The target is a family IA HAD hydrolase from Bifidobacteriaceae: MVEMAQYGPQAVFFDMDGTIINSEPLWAQSERAIMKKYDIAWPAGLSARLQGTSLAYVAQALINLGLPLSQEETIDAMVSYVHQREAVQLPWIDGAQEFIGRIHQAGIPCLLVTGSPRILVENLVSQTPEGTFAGFICDDSLPDNRKKPLPDPYFAAASLLGIDPEDKKSMGRCLIFEDSAPGLKSASQTGAVVVRKIGETSTAFAEEGGQFMSVSSFEGMSVDDTALIMREAHEAGYVH

The starting design is a 68-residue minibinder: MFSRYREVSLDTRFFLFLRRRYPEIANSSDLGRFEVGGFEVVEKAAPLSPERKAEIVAAFRRALERAA

In silico complex, binder last:
């Protein structure tokens, strides 16, 4: 049996979109819904061009196609569309909610580290049992020049738990789940153990990150999984 | 290899096995689907041949049996 205190992570940081919720279809729907509302045709190839890009980039692309809104108004409309639907039902990735619950029940602090707007992160947190997340880092937590793919969001999350980002040994006891190229690049600069969550709709990027390993499913995953991953990363010299 | 972690999911055990035994494909962004004990690993571009997949699955199943 795995000894939890010897090998278990000190903290687990979760990316949100594409890692624990399958939110990409909702974002895509928001884009089409806004364009349809203003009778603007959806050109061939636009969806592929927009996939994985920032809200600001998406908003500007829609405006350039004739959307009669400001960038702020466009972003607000997309966020409102997604919020309304996630408030009714979060699109949990299979097994993610149960896995987070098991980590929390074991006394391991969990934080969300996401580029998503605060309202969406607060909605997700509000739909989990009180205390499930020890905190979160979201879009308005850091200035633009300190966001993913820079490691700053994960360092900020570690700091919320009193973990010194400059202490590579302490960072090496943290576990990060990420799904995206910018997120994996961000996480891999922290000294933490990084696991890529292979997504059902994440074939749009093929860039390798600096992850220790991948997983394809959270189903059946428990604290024992995290302990084995941490042990293997330590034995392989992946972390300090 | 896995005898001390029997309560670990097959997905985690498979990916750790893949990393250790087949490192050239375990870190690839193009990692393909595998069927091991009733689970699947998502396949990316440039999938492995059915014969190569069968070899890897058989090796994993032997590693699981040795750990039992």
């Amino acid at each position: 049996m795995v000894e939890m205190a010897q090998y278990g992570p000190q903290a687990v940081f979760f990316d949100m979109d594409g890692t624990i919720i399958n939110s990409e279809p909702l974002w895509a729907q928001s884009e089409r819904a806004i364009m349809k509302k203003y009778d603007i045709a959806w050109p061939a190839g636009l969806s592929a061009r927009l996939q994985g890009t920032s809200l600001a980039y998406v908003a500007q692309a829609l405006i350039n196609l004739g959307l009669p809104l400001s960038q702020e108004e466009t972003i607000d409309a997309m966020v409102s569309y997604v919020h309304q639907r996630e408030a009714v039902q979060l699109p949990w990735i299979d097994g993610a909610q149960e896995f987070i619950g098991r980590i929390h029940q074991a006394g391991i602090p969990c934080l969300l580290v996401t580029g998503s707007p605060r309202i969406l992160v607060e909605n997700l947190v509000s739909q989990t049992p009180e205390g499930t997340f020890a905190g979160f880092i979201c879009d308005d937590s850091l200035p633009d020049n300190r966001k993913k793919p820079l490691p700053d969001p994960y360092f900020a999350a570690a700091s919320l738990l009193g973990i010194d980002p400059e202490d590579k040994k302490s960072m090496g006891r943290c576990l990060i789940f990420e799904d995206s190229a910018p997120g994996l690049k961000s996480a891999s600069q922290t000294g933490a153990v990084v696991v890529r969550k292979i997504g059902e709709t994440s074939t749009a990027f093929a860039e390798e990150g600096g992850q220790f390993m991948s997983v394809s499913s959270f189903e059946g995953m428990s604290v024992d999984d995290t302990a084995l991953i941490m042990r293997e990363a330590h034995e392989a010299g992946y972390v300090h | 290899m896995f005898s001390r972690y029997r309560e670990v999911s097959l997905d985690t055990r498979f990916f750790l096995f893949l990393r250790r035994r087949y490192p050239e494909i375990a870190n690839s962004s193009d990692l393909g689907r595998f069927e091991v004990g009733g689970f699947e690993v998502v396949e990316k571009a440039a999938p492995l041949s059915p014969e190569r997949k069968a070899e890897i699955v058989a090796a994993f199943r032997r590693a699981l049996e040795r750990a039992a």

The site spans the target's Met213–Val215 strand, nearby loops, and a helix bearing Asp225, Leu228 and Glu232. Below, residues with three-digit numbers belong to the target, and all others to the binder. Every structure and every effect of a swap is computed rather than measured.

We begin with F39R+K44P, in the binder's second strand. Phe39 has no stable contact, while Lys44 hydrogen-bonds to target Ser202. The predicted change in binding is an increase, making this variant the current lead. Arg39 forms a salt bridge with Glu219, Pro44 loses the bond, and Glu7 gains a backbone hydrogen bond to Asp224. The charge pair may help, though neither swap is tested alone.

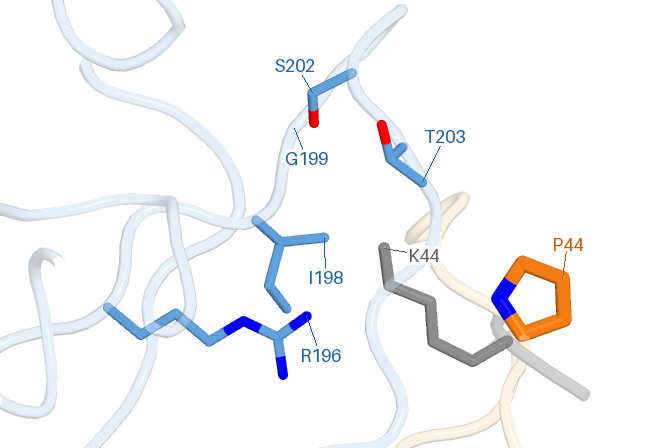
K44P near target Ile198 and Ser202, with the old side chain gray, the new one orange and target residues blue. The close-ups each come from a single predicted structure, whose polar contacts are dashed; only those that persist from model to model count as bonds in the text.

L16N+E43P replaces Leu16, nestled against Phe212, Met213, Leu228 and Glu232, and Glu43, which rests on Ile198. The takeaway is that predicted binding deteriorates sharply. No reliable docked arrangement emerges. Polar asparagine probably suits this largely hydrophobic patch poorly, and proline may distort the strand.

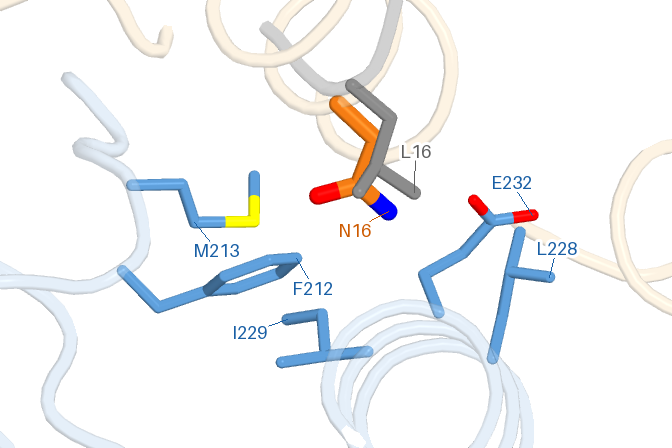
L16N overlaid on the lead's pose, among target Phe212, Met213 and Leu228.

D11Q+R39Y alters Asp11, which hydrogen-bonds to Ser216's side chain and backbone, and Arg39, the partner of Glu219. Against this target, the pair is computed to be unfavorable. Gln11 reaches the Ser216 and Ser217 backbones, but the side-chain bond and salt bridge disappear. Either loss could matter.

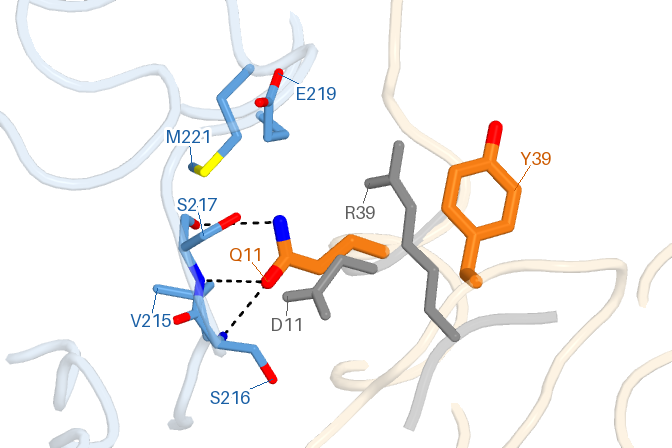
D11Q+R39Y with target Ser216, Ser217 and Glu219.

R13A+F15S lies in the first helix, where Arg13 has no lasting contact and Phe15 covers Ile198 and Ser214–Ser216. Modelled binding shows a large increase, and both swaps are kept. The binder shifts: Ser15 hydrogen-bonds to the Ser214 backbone, Tyr5 trades packing against Arg231 for a bond to Glu232, and Ser9 meets Gly220. A small polar residue may let the helix settle better against the target strand.

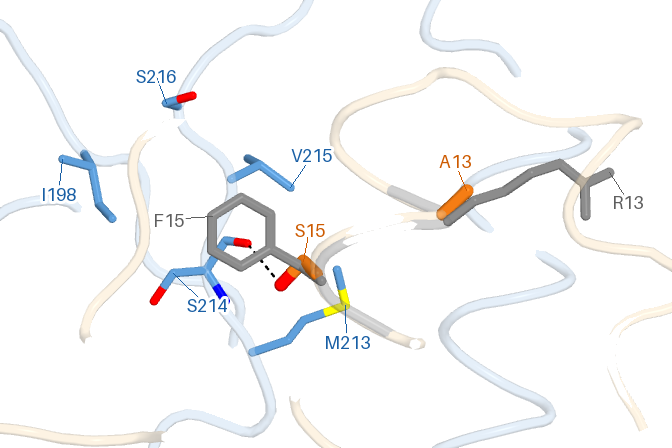
R13A+F15S with target Ile198 and Met213–Ser216.

S15L+R39F replaces that bonding serine and Arg39, which now only grazes Ser217. The upshot is that predicted binding deteriorates greatly. Leu15 leans on Val215, Phe39 finds no partner, and Ser9 loses its packing against Gly220 and Met221. Bulk in place of a hydroxyl plausibly unseats the helix.

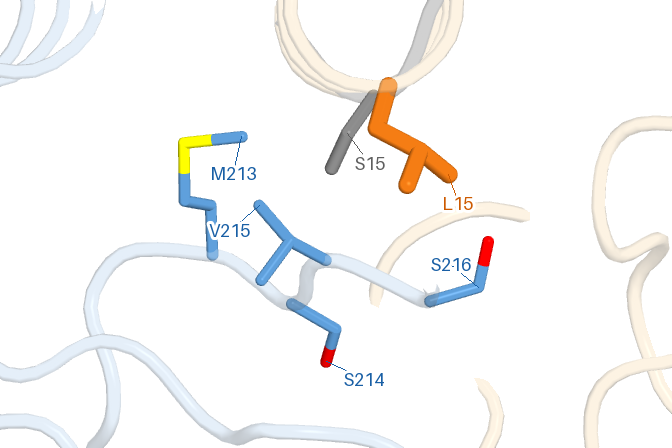
S15L beside target Ser214 and Val215.

N27H+S29N changes a loop where Asn27 brushes Glu208 and Gln211 and Ser29 touches Ala206. For this target, the computed effect is about neutral, so the current lead stays. His27 makes no steady contact, while Asn29 meets Phe205 and bonds to the Ala206 backbone. An added hydrogen bond need not bring a gain.

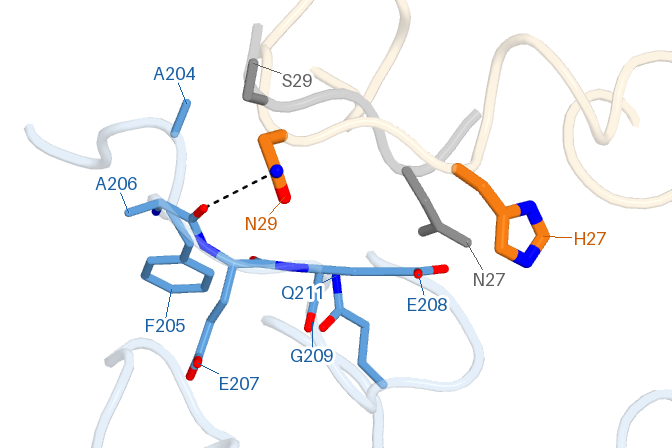
N27H+S29N along target Ala204–Gly209.

V8S+S15H+R19M affects Val8, lying against Asp224, Asp225 and Leu228; Ser15, bonded to Ser214; and Arg19, which rests on Phe212 and bonds to its backbone. The predicted change in binding is a steep decrease. The binder cannot be placed with confidence, perhaps because several anchors change together.

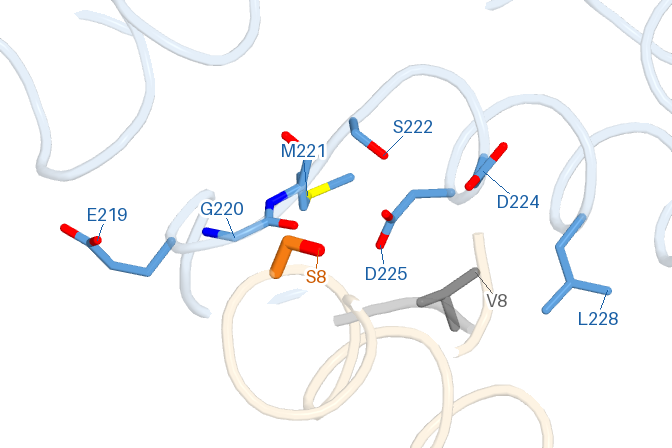
V8S overlaid on the lead's pose, near target Asp224, Asp225 and Leu228.

S15V+N27R exchanges the serine bonded to Ser214 and the asparagine skimming Glu208 and Gln211. Here, expected binding deteriorates markedly. Val15 touches Met213, Arg27 hardly reaches Glu208, and Tyr5 loses Glu232. Valine is fairly small, but it is branched and lacks a hydroxyl, which may explain the result.

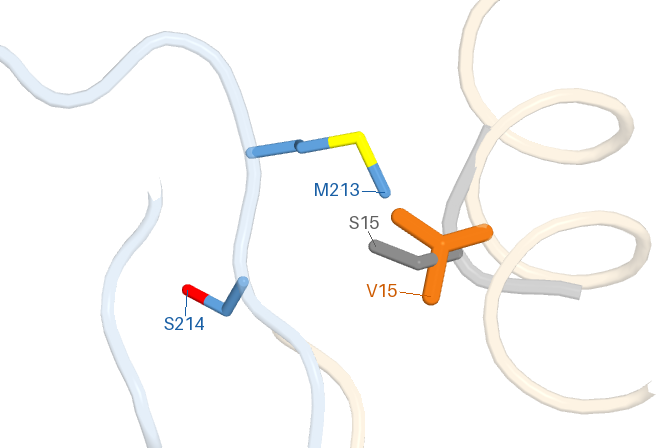
S15V beside target Met213 and Ser214.

In R4K+R19V+L31Y, the outgoing Arg4 touches Leu228 near the similarly charged Arg231, Arg19 holds Phe212, and Leu31 contacts Ile198 and Ala204. Against the target, this set is modelled as highly unfavorable. With no dependable pose, we can only suspect the loss of the hydrogen-bond donor at 19 or crowding at 31.

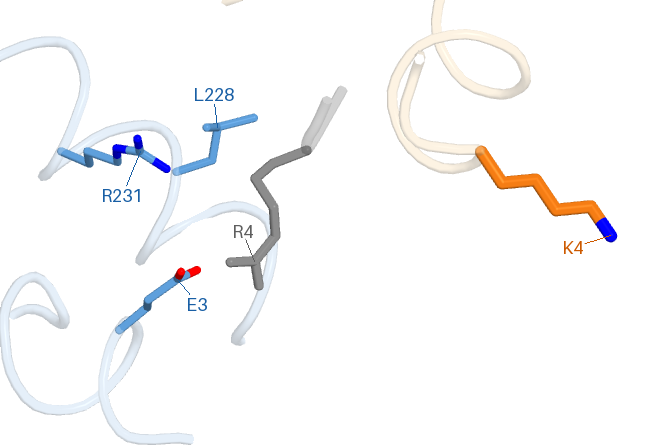
R4K overlaid on the lead's pose, near target Leu228 and Arg231.

R4G+R19K+D30G changes the same two arginines, along with Asp30, which skims Ala204. Predicted binding increases, and this becomes the current lead. Lys19 preserves both interactions with Phe212, the glycines make only light contact, and Ser3 gains a backbone hydrogen bond to Arg231. Relieving repulsion between Arg4 and Arg231 is a plausible contribution.

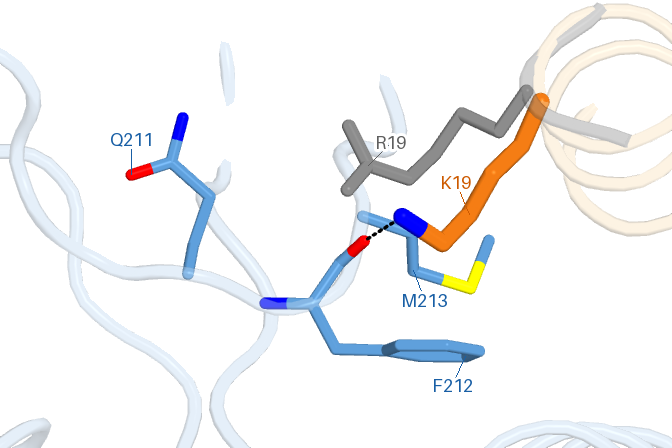
R19K with target Gln211, Phe212 and Met213.

D11K+L31P replaces Asp11, bonded to Ser216, and Leu31, now resting against Ile198 and Ser202. The takeaway is that computed binding deteriorates severely. Lys11 only brushes Ser217 and Glu219, Pro31 disengages, and the binder shifts, gaining contacts at its N-terminal tip but losing the Ser3 and Tyr5 bonds. Lysine probably cannot reproduce aspartate's bond, and proline may disturb the first strand.

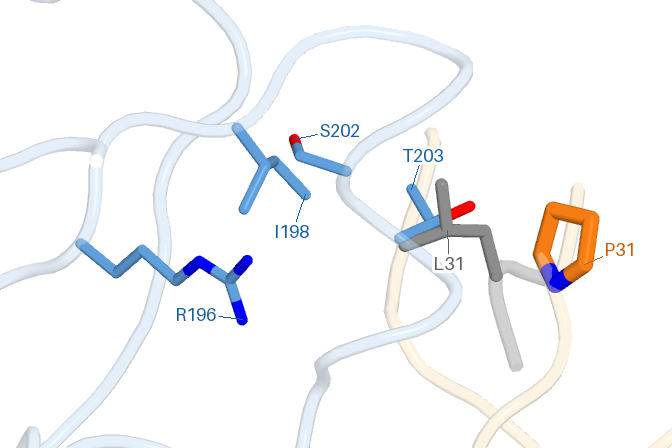
L31P near target Ile198 and Ser202.

V8K+S28K removes the valine beside Asp224, Asp225 and Leu228, and Ser28, which touches Glu208 and pairs backbone to backbone with Phe205. For this target, the prediction is strongly unfavorable. No trustworthy pose results. Despite the nearby acidic residues, long lysines may not fit where compact side chains sat.

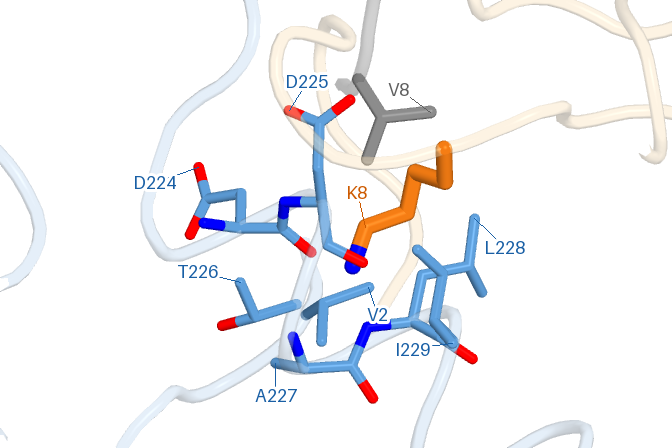
V8K overlaid on the lead's pose, by target Asp224, Asp225 and Leu228.

Y5H+S9G+D11N alters three hydrogen-bonding residues: Tyr5 pairs with Glu232, Ser9 with Asp225 and Asp11 with Ser216. The modelled change in binding is a large decrease. Asn11 still bonds to Ser216, but His5 loses both Leu228 and Glu232, and Gly9 keeps only its backbone bond. Positions 5 and 9 therefore seem the likelier causes.

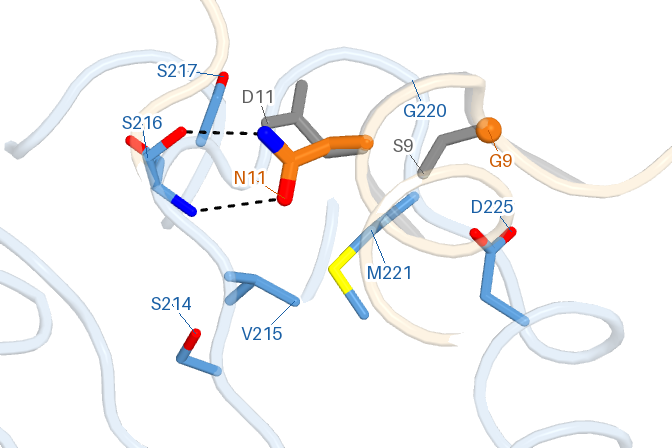
S9G+D11N with target Ser216, Gly220 and Asp225.

G30M+L31H replaces Gly30, just within reach of Ala204, and Leu31, against Ile198 and Ser202. The upshot is that predicted binding deteriorates. Met30 meets Phe205 and His31 bonds to Arg196 while retaining Ile198, but Glu43 loses a bond to Ser214. These contacts do not clearly explain the decline.

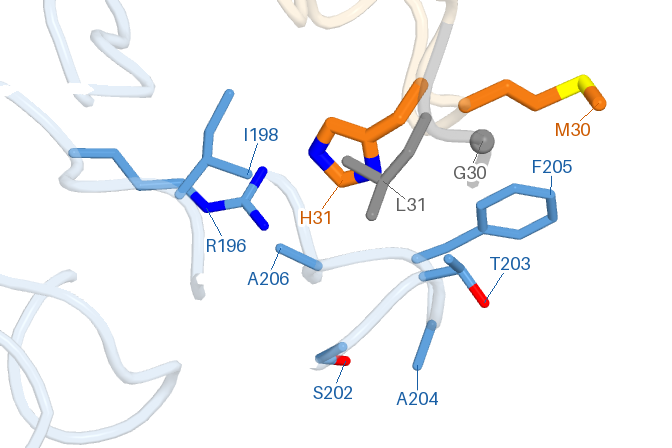
G30M+L31H with target Arg196, Ile198 and Phe205.

K19M+S28K+R39T changes Lys19 on Phe212, Ser28 on Phe205 and Glu208, and Arg39, loosely adjoining Ser217 and Glu219. Against the target, the trio is computed to be very unfavorable. The binder's placement is uncertain. Methionine cannot donate lysine's side-chain hydrogen bond, though Lys28 is also a suspect.

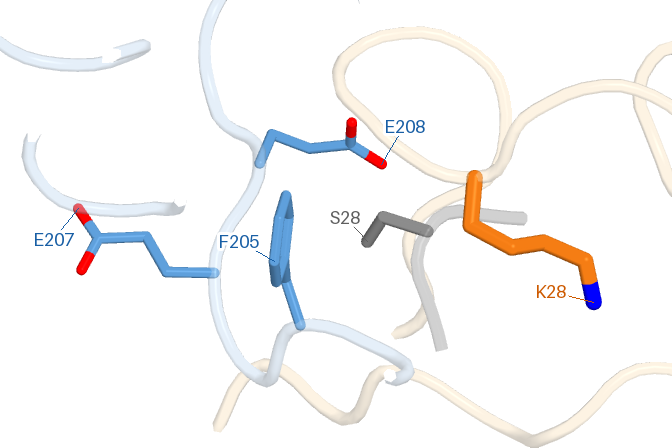
S28K overlaid on the lead's pose, near target Phe205 and Glu208.

S29Q+E43L replaces Ser29, now grazing Ala204 and Phe205, and Glu43, hydrogen-bonded to Ser214. The predicted change in binding is an increase, and both swaps are kept. Gln29 lies against Ala206 and Glu207, Leu43 lightly touches Ile198 and Ser214, and Asp11 gains a bond to the Ser216 backbone. Better loop packing may outweigh the lost bond.

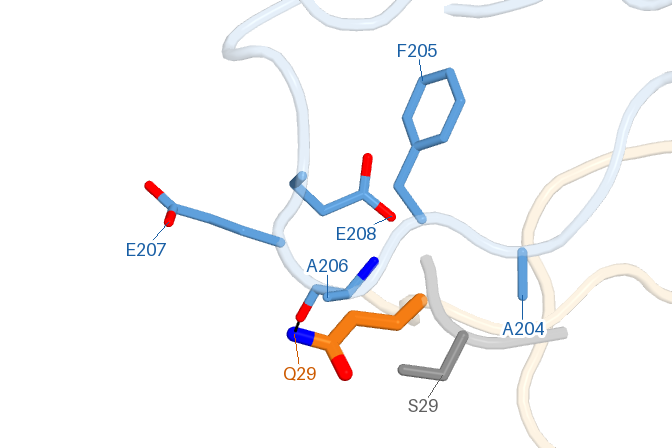
S29Q beside target Ala206 and Glu207.

This variant is the best overall, with predicted binding far better than at the start. It carries R4G+R13A+F15S+R19K+S29Q+D30G+F39R+E43L+K44P: MFSGYREVSLDTAFSLFLKRRYPEIANSQGLGRFEVGGREVVLPAAPLSPERKAEIVAAFRRALERAA

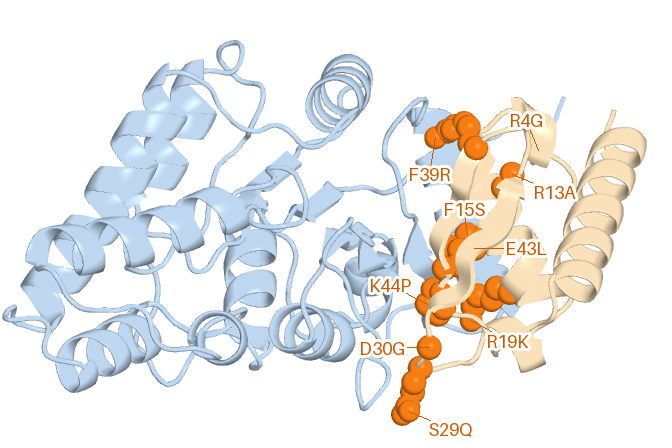
The final complex, with the target pale blue, the binder pale orange and side chains that differ from the start as orange spheres.

What, then, does this target want? Since swaps always come in groups, preferences at single positions are inferences. The predictions favor an interface carried by the binder's opening loop and first helix. Against the target helix, they favor tyrosine at 5, compact hydrophobic Val8, hydroxyls at 9 and 12 for Asp225, and nonpolar Leu16, with Arg20 pairing with Glu232. Along the target strand and its flanks, they favor a short hydrogen-bond acceptor at 11, small polar serine at 15, and lysine or arginine at 19 to reach the Phe212 backbone.

Around this core, the predictions favor serine at 28, glutamine at 29, and nonpolar Leu31, Val42 and Pro44 on Ile198. They disfavor larger side chains at 15, lysine at 8, 11 or 28, loss of the donor at 19, proline at 31 or 43, and possibly a positive charge at 4, next to target Arg231.